# A nanobody against a Sporosarcina nitroreductase family protein

The surface that this nanobody covered on its target, a nitroreductase family protein from Sporosarcina, was mostly helical. It combined a polar, charged stretch near the N-terminus, a small nonpolar patch and a neighboring loop. None of these binders was made or assayed, so every structure and binding effect here is a prediction.

Target sequence: MVILGDYQAFDKDSIIKIHEEGFQAGYFDESLRDHLANAAINYYANKSAEDLKLELTRDVSLASMSLILLANEAGFETITMSGYDSKQLKATLNISERYLDVLLIAIGKGTTAGHKTVRHHVNKVLYKDKIL

Starting nanobody: QVQLQESGGGLVQAGGSLRLSCAASGTTFSGRSMGWYRQAPGKEREFVATIYRVGVTDYADSVKGRFTISRDNAKNTVYLQMNSLKPEDTAVYYCAVVRSYADDPDYWGQGTQVTVSS

A model of the two together, with the target as the first chain:
């Protein structure tokens, strides 16, 4: 499964559309809809292409973690990968340049332990990255 | 009201070049994805190129390597540089606003004629 970010999600029309859908769903009133839509449009208006790519990568990665947690709750094993050849993947799957390929997730129901990775100890990382 | 105006079309010999321009009024291009489409007589309108707000681009296979879409947000203008033109590139070229939730753009220009003679 390829996890894609949509660069058009930051377009003015896309932002307006998603906030209209939130209003129609009853999540907020018309005044809050307009306020939130305008705030989002203004927030992205001054972002460089590189900044928008970073924003999209972060947003899609957070959504991917929710997917992983839900899959694990449902009894599936997951493996995430980011070390693939992006150009080859997009060419092979005919993926438009509209989309940012963020990561791959393999999802399966297995009888064996999932892939283990070596990670830094949390205490060592927090120790060195104290917030002022 | 959004209004799109194409310009730069004309008659050119095969192998030649043209640069199309699209100017907007009533909106800005900086927050939008923009595209070029074309329609030859008796044929359906076809995709040519898209430039997304982040600057990445897509092209139809028939124009890859020959056409370049670009934008100048300060001038509120989108361009299509057309090189190595062929008679089969003869069409009316349309600028359009491209939307993520619809297959077809909602806002079209009036079109500009490009004619490539052999």
């Amino acid at each position: 499964m390829v996890i894609l970010g949509d660069y058009q999600a930051f377009d003015k029309d896309s932002i307006i559309k998603i906030h209209e859908e939130g209003f129609q769903a009853g999540y907020f009133d018309e005044s809050l809809r307009d306020h939130l839509a305008n705030a989002a449009i203004n927030y992205y208006a001054n972002k460089s292409a590189e900044d928008l790519k970073l924003e999209l990568t972060r947003d899609v990665s957070l959504a991917s973690m929710s997917l992983i947690l839900l899959a694990n709750e449902a009894g599936f094993e997951t493996i995430t990968m980011s070390g693939y050849d992006s150009k080859q993947l997009k060419a092979t799957l005919n993926i438009s340049e509209r989309y940012l390929d963020v990561l791959l997730i393999a999802i399966g129901k297995g009888t064996t332990a999932g892939h283990k990775t070596v990670r830094h100890h949390v205490n060592k990382v927090l120790y060195k990255d104290k917030i002022l | 009201q959004v209004q799109l105006q194409e310009s730069g079309g004309g008659l050119v010999q095969a192998g030649g070049s043209l640069r199309l321009s699209c100017a907007a009024s009533g909106t800005t291009f900086s927050g939008r994805s923009m595209g070029w489409y074309r329609q030859a007589p008796g044929k359906e309108r076809e995709f040519v190129a898209t430039i997304y707000r982040v600057g990445v681009t897509d092209y139809a296979d028939s124009v890859k390597g020959r056409f370049t879409i670009s934008r100048d947000n300060a001038k509120n203008t989108v361009y299509l540089q057309m090189n190595s033109l062929k008679p089969e590139d003869t069409a009316v070229y349309y600028c359009a606003v491209v939307r993520s939730y619809a297959d077809d753009p909602d806002y079209w220009g009036q079109g500009t004629q490009v004619t490539v003679s052999s």

Numbering runs sequentially along each chain and follows no antibody scheme. Each candidate was built on and compared with the template, meaning the best design so far. All substitutions were in the binder's three binding loops, CDR1 to CDR3.

## CDR2 and the nonpolar patch

The first candidate carried T57→A, at a CDR2 residue that only grazed the target's E97. Predicted affinity was higher, and this became the template. A57 remained just as peripheral, but the binder's Y52 gained packing against target E97, and its D58 against target S96. The smaller side chain may have let its neighbors settle closer.

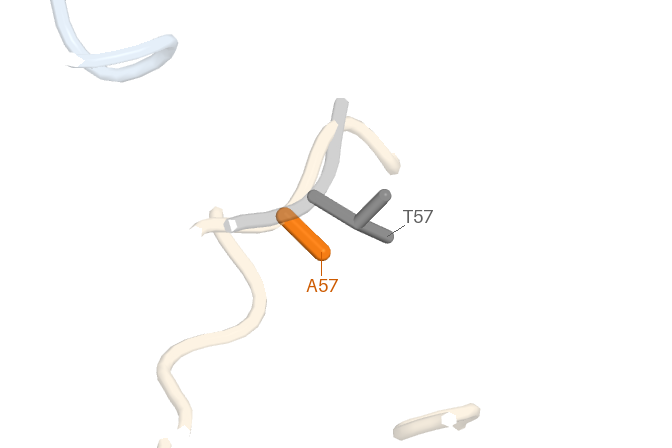
T57→A, with the old side chain gray and the new one orange; target residues, blue in the close-ups, are too distant to appear here. Only one of the repeated predictions is pictured each time, with dashes for its possible hydrogen bonds; the discussion ignores those that don't recur across predictions.

Next, V54→I was paired with Y101→P in CDR3. The valine had rested on the target's Y7, A49 and L52, and the tyrosine on its D13 and K17. The candidate came out behind in the prediction. I54 kept the same partners, but P101 made no lasting contact, and the binder's S100 let go of target Q8 and S14. A loosened CDR3 may have been the cost, though neither substitution could be blamed individually.

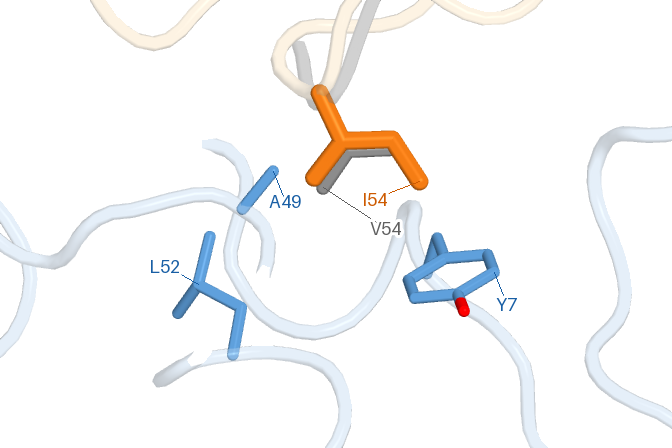
V54→I beside the target's Y7, A49 and L52.

## The charged residues of the binding site

R32→Q and R99→N removed arginines from CDR1 and CDR3. R32 had formed a salt bridge with target D13 while lying near the like-charged K12, and R99 had packed against D13. Predicted binding was essentially unchanged, so the template stayed. Q32 packed on K12, N99 hardly reached the target, and the binder's S100 gained hydrogen bonds to target D13 and R98. Binder S33 and V98, however, lost theirs to target Q8. Gains and losses apparently canceled.

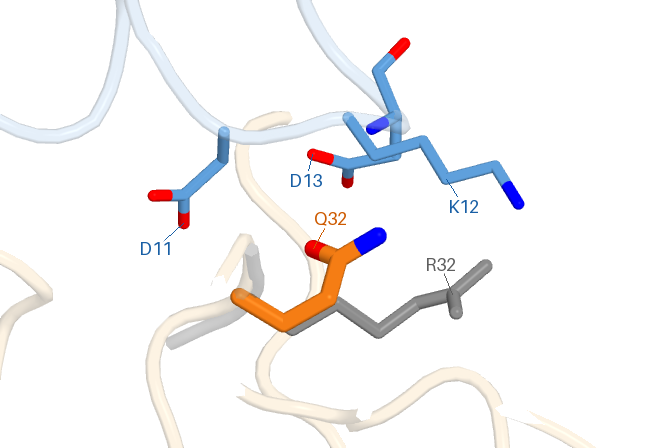
R32→Q near the target's D11, K12 and D13.

Another candidate combined D58→S with Y101→D. D58 had packed against the target's S96 and E97, hydrogen-bonding to S96 and the E97 backbone, while Y101 lay on D13 and K17. The pair was computed to be strongly unfavorable. No reliable binding pose emerged, leaving no new contacts to inspect. Serine may have been too short to reach the target loop, and the new aspartate may have been repelled by D13.

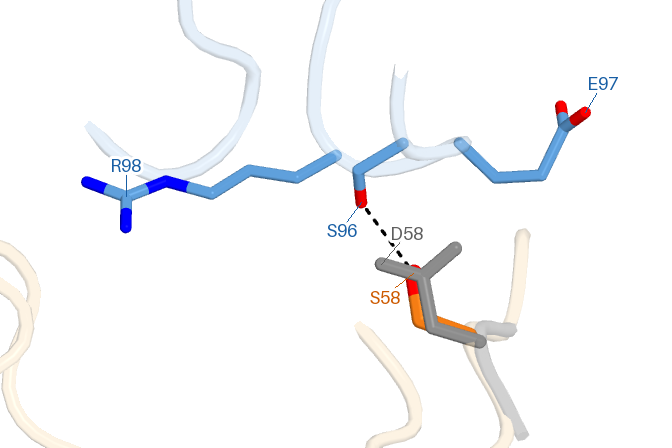
D58→S beside the target's S96, E97 and R98.

V54→R and A57→R put arginines into CDR2, replacing the valine on the nonpolar patch and the alanine that brushed target E97. Predicted affinity was much lower, and the nanobody could not be placed with confidence. A long, charged side chain was plausibly a poor match for the target's Y7, A49 and L52, although R57 may also have crowded the interface.

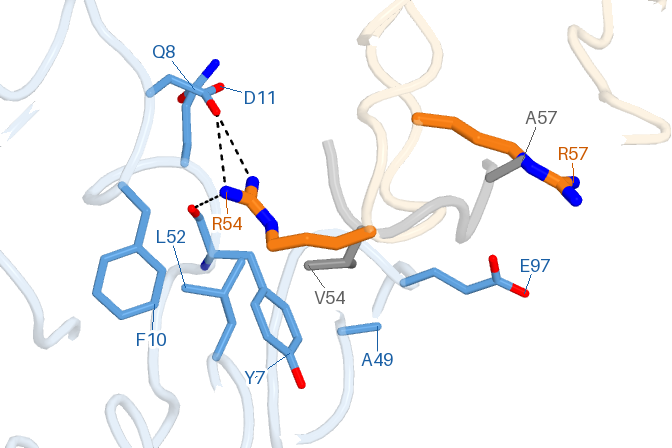
V54→R and A57→R, with target residues including Y7, A49, L52 and E97.

In CDR3, R99→H came with S100→E. R99 had leaned on target D13, and S100 had packed on Q8 and hydrogen-bonded to S14. Together they were expected to hurt badly, and the complex had no dependable geometry. Since position 99 had already accepted asparagine in another pairing, suspicion fell more on the glutamate, which added bulk and negative charge near the target's D11 and D13.

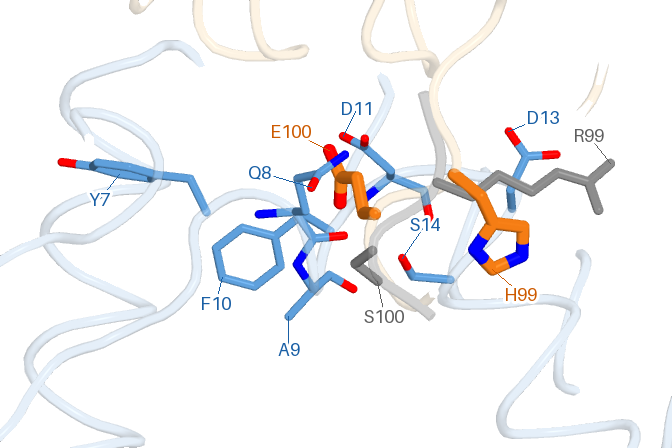
R99→H and S100→E laid onto the template's pose, near target Q8, D11, D13 and S14.

## The target loop from S96 to R98

Y52→N and D58→Y altered both binder residues that lay against this loop. Y52 had packed on the target's Q8, E97 and R98, and D58 had bonded to S96 and E97. The candidate fell far behind in the prediction, with its orientation unresolved. A tyrosine gained at 58 probably could not replace the ring lost at 52 or reproduce the aspartate's hydrogen bonds.

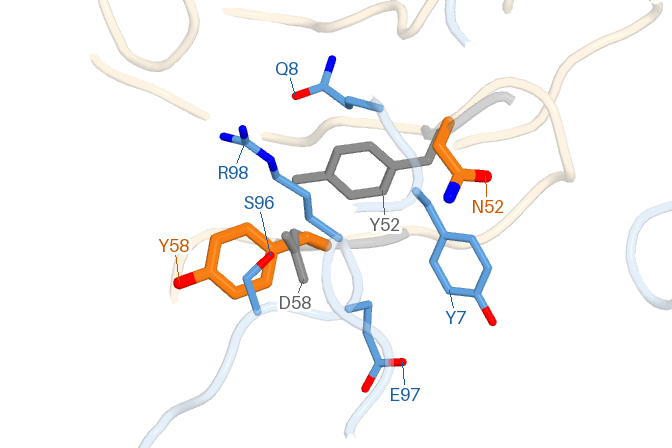
Y52→N and D58→Y laid onto the template's pose, near target Q8, S96, E97 and R98.

V54→Q with D58→L changed the valine on target Y7, A49 and L52 and the aspartate on S96 and E97. Predicted binding was far weaker, and no trustworthy complex was obtained. Either mismatch might have been enough: glutamine brought a polar group to a nonpolar patch, and leucine's side chain could not form hydrogen bonds.

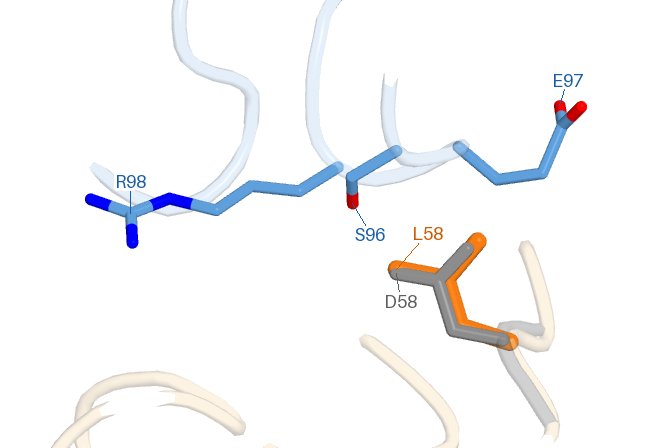
D58→L laid onto the template's pose, beside target S96, E97 and R98.

## The stretch from Q8 to K17

G31→N in CDR1 was tried with S100→D. The glycine had shared a backbone hydrogen bond with target K12, and the serine had touched Q8 and S14. This combination was computed to be highly unfavorable, and its pose was uncertain. Like glutamate before it, aspartate at 100 may have been repelled by nearby acidic residues such as target D6. Losing glycine could also have strained the CDR1 backbone.

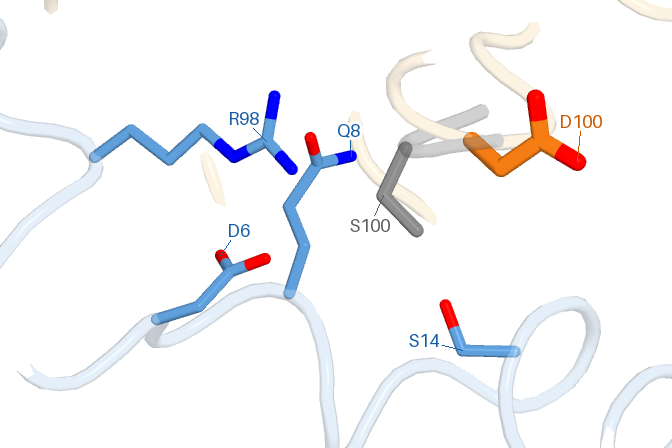
S100→D laid onto the template's pose, near target D6, Q8, S14 and R98.

Y101→P returned, now alongside D103→N. Y101 had packed on target D13 and K17, whereas D103 had no persistent partner. Predicted binding was stronger, and both substitutions entered the template. P101 packed on K17 and made a backbone hydrogen bond to target R98, while N103 packed against Q8 and hydrogen-bonded to it. Binder S100 gained packing on D11. In exchange, binder V98 lost its bond to Q8, R99 stopped packing on D13, and binder D106 came near the like-charged D13.

A neutral amide may have approached this acidic surface more easily than aspartate. Proline had now appeared on both sides of the comparison, so it could not take the credit alone.

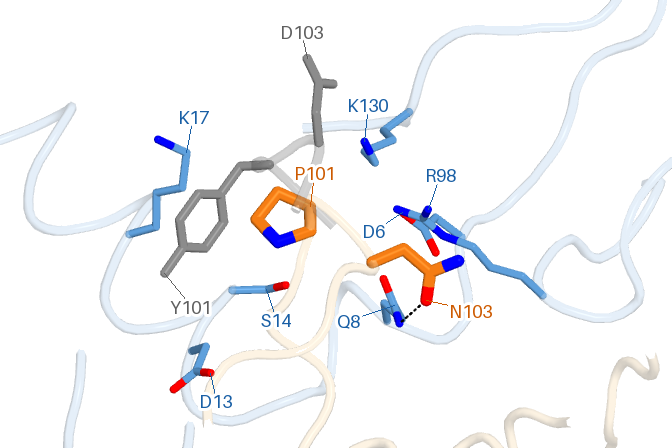
Y101→P and D103→N, with target residues including Q8, D13, K17 and R98.

S33→D and R53→T followed. S33 in CDR1 had hydrogen-bonded to the target's Q8 and D11. R53 in CDR2 had bonded to the backbone of F10 and Y44 and packed on Y44 and L52. Predicted affinity was sharply lower, and no convincing pose remained. Aspartate would have faced the negative charge of D11, and threonine probably lacked arginine's reach.

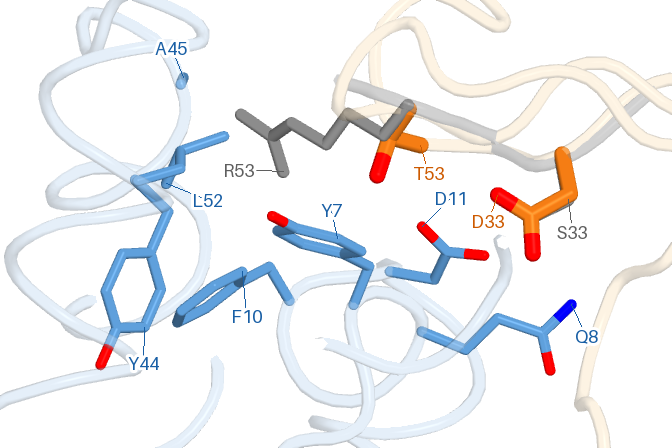
S33→D and R53→T laid onto the template's pose, near target Q8, F10, D11 and Y44.

## Backbone contacts and side-chain packing

R53→L and D58→A replaced the arginine bonded to the backbone of target F10 and Y44 and the aspartate bonded to S96 and E97. The pair was expected to hurt severely, and the binder's placement became unreliable. Neither new side chain could hydrogen-bond, so CDR2 presumably lost its hold in both places.

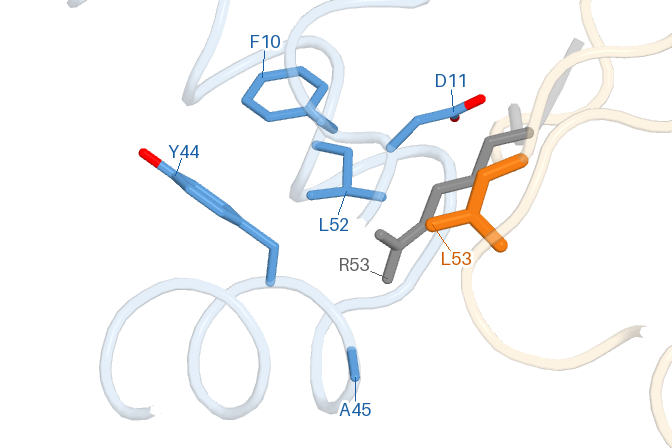
R53→L near the target's F10, Y44 and L52.

With S33→H and R99→Y, rings replaced the serine bonded to target Q8 and D11 and an arginine that by now only skimmed Q8 and D13. This candidate came out well behind in the prediction and lacked a credible pose. Crowding at the closely engaged position 33 seemed the likelier cause, although the tyrosine could have contributed.

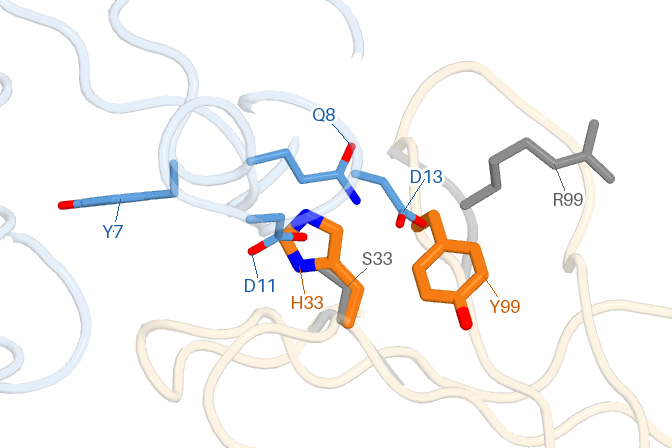
S33→H and R99→Y laid onto the template's pose, near target Q8, D11 and D13.

Y52→T, made alone, exchanged the ring that packed on the target's Q8, E97 and R98. Predicted binding was much weaker, with no well-defined complex. Threonine, like the asparagine tried earlier, was probably too small to span those residues. Here the loss could be assigned to position 52 itself.

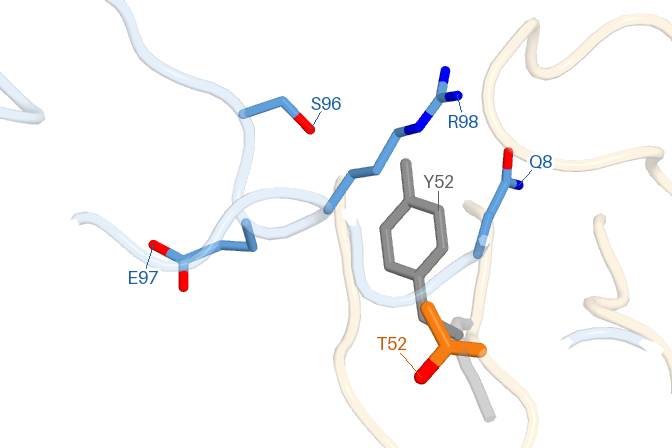
Y52→T laid onto the template's pose, beside target Q8, E97 and R98.

## CDR1 opposite Q8, D11 and K12

S33→Y was also a single substitution, at the serine hydrogen-bonded to target Q8 and D11. It was computed to be very unfavorable, and no pose could be trusted. Tyrosine retained a hydroxyl but carried it on a large ring, which suggested, as histidine had, that space here was tight.

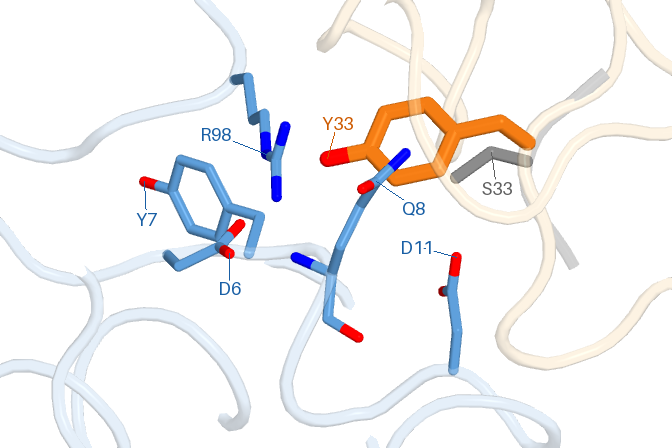
S33→Y laid onto the template's pose, near target Y7, Q8 and D11.

S33→T changed the same serine, together with V56→L at a CDR2 residue that packed on target Y7 and E97. The candidate came out ahead in the prediction and became the template. T33 preserved the serine's hydrogen bonds, and L56 packed on Y7 only. Binder S100 gained a hydrogen bond to Q8, and binder D106 was no longer close to D13. Threonine may have filled the site better while keeping the hydroxyl in place, but leucine's share was unknown.

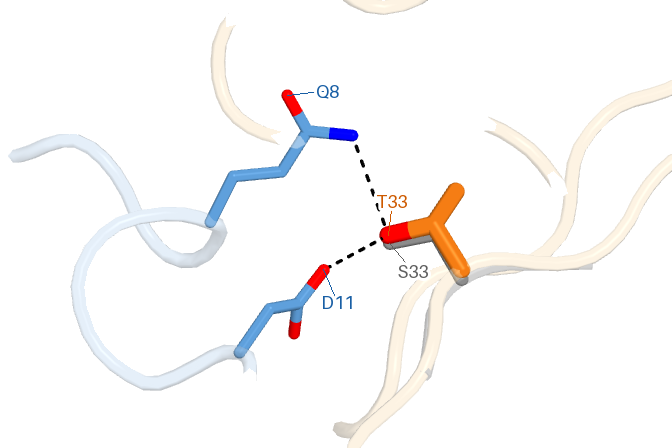
S33→T beside the target's Q8 and D11.

T33→S then reverted the threonine bonded to Q8 and D11, leaving L56 in place. Predicted affinity was lower, so threonine was kept. Serine made the same hydrogen bonds and also packed on Q8, but binder S100 lost its bond to Q8. This comparison isolated a benefit of threonine's methyl group, which perhaps steadied the arrangement around Q8.

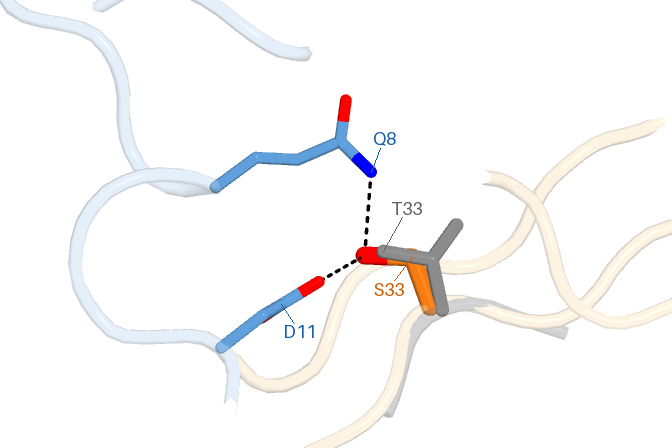
T33→S beside the target's Q8 and D11.

T28→A removed a CDR1 hydroxyl that had hydrogen-bonded to target K12. It made no appreciable difference to predicted binding, and the template retained T28. A28 had no stable contact, and binder D106 again approached D13. The lost bond was probably worth little, as is common when water can easily take a partner's place.

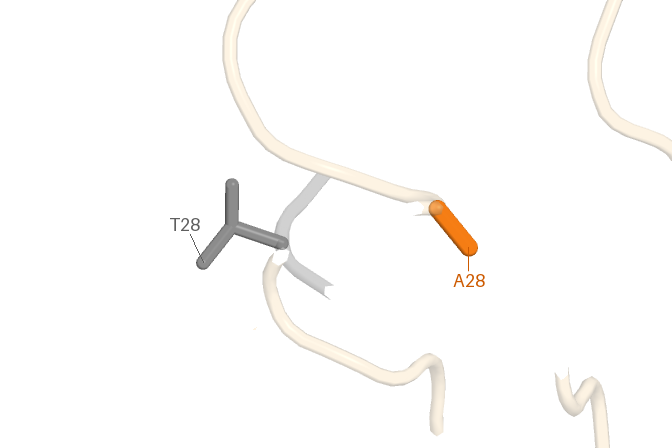
T28→A, with the old binder laid onto the new pose and no target residue near enough to draw.

## The whole interface

The best design carried S33→T, V56→L, T57→A, Y101→P and D103→N. Its predicted binding was much stronger than that of the starting nanobody, though the modeled interface was only moderately confident.

Final nanobody: QVQLQESGGGLVQAGGSLRLSCAASGTTFSGRTMGWYRQAPGKEREFVATIYRVGLADYADSVKGRFTISRDNAKNTVYLQMNSLKPEDTAVYYCAVVRSPANDPDYWGQGTQVTVSS

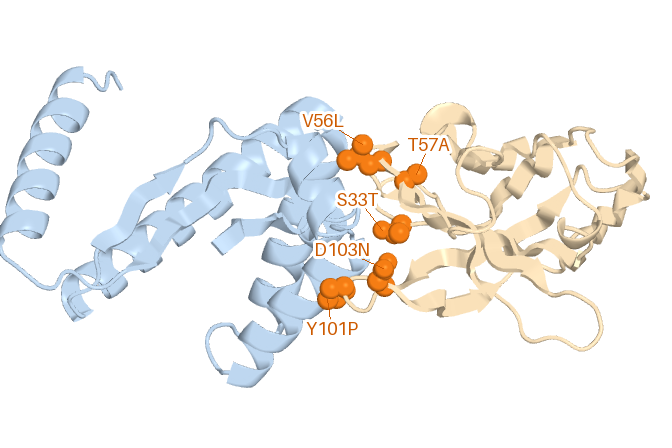
The final complex, with the target pale blue, the binder pale orange and the side chains that differ from the start as orange spheres.

The predictions favored compact, neutral hydrogen-bonding side chains around the target's Q8 and D11: threonine over serine at binder position 33, serine at 100 and asparagine at 103, the last introduced together with P101. They also favored a broad aromatic ring at 52, across target Q8, E97 and R98, and alanine over threonine at 57. The evidence was firmest at 33, 52 and 57, where single substitutions were compared.

Paired substitutions gave more tentative support for keeping R53 against the backbone of target F10 and Y44, D58 against S96 and E97, and G31 against K12. Aliphatic side chains at 54 and 56 suited the patch around target Y7. T28, R32 and R99 appeared more replaceable.

The changes to avoid, by these predictions, were rings at 33, acidic residues at 33 or 100, polar or charged residues at 54, smaller side chains at 52, and replacements that gave up the hydrogen bonds of R53 or D58.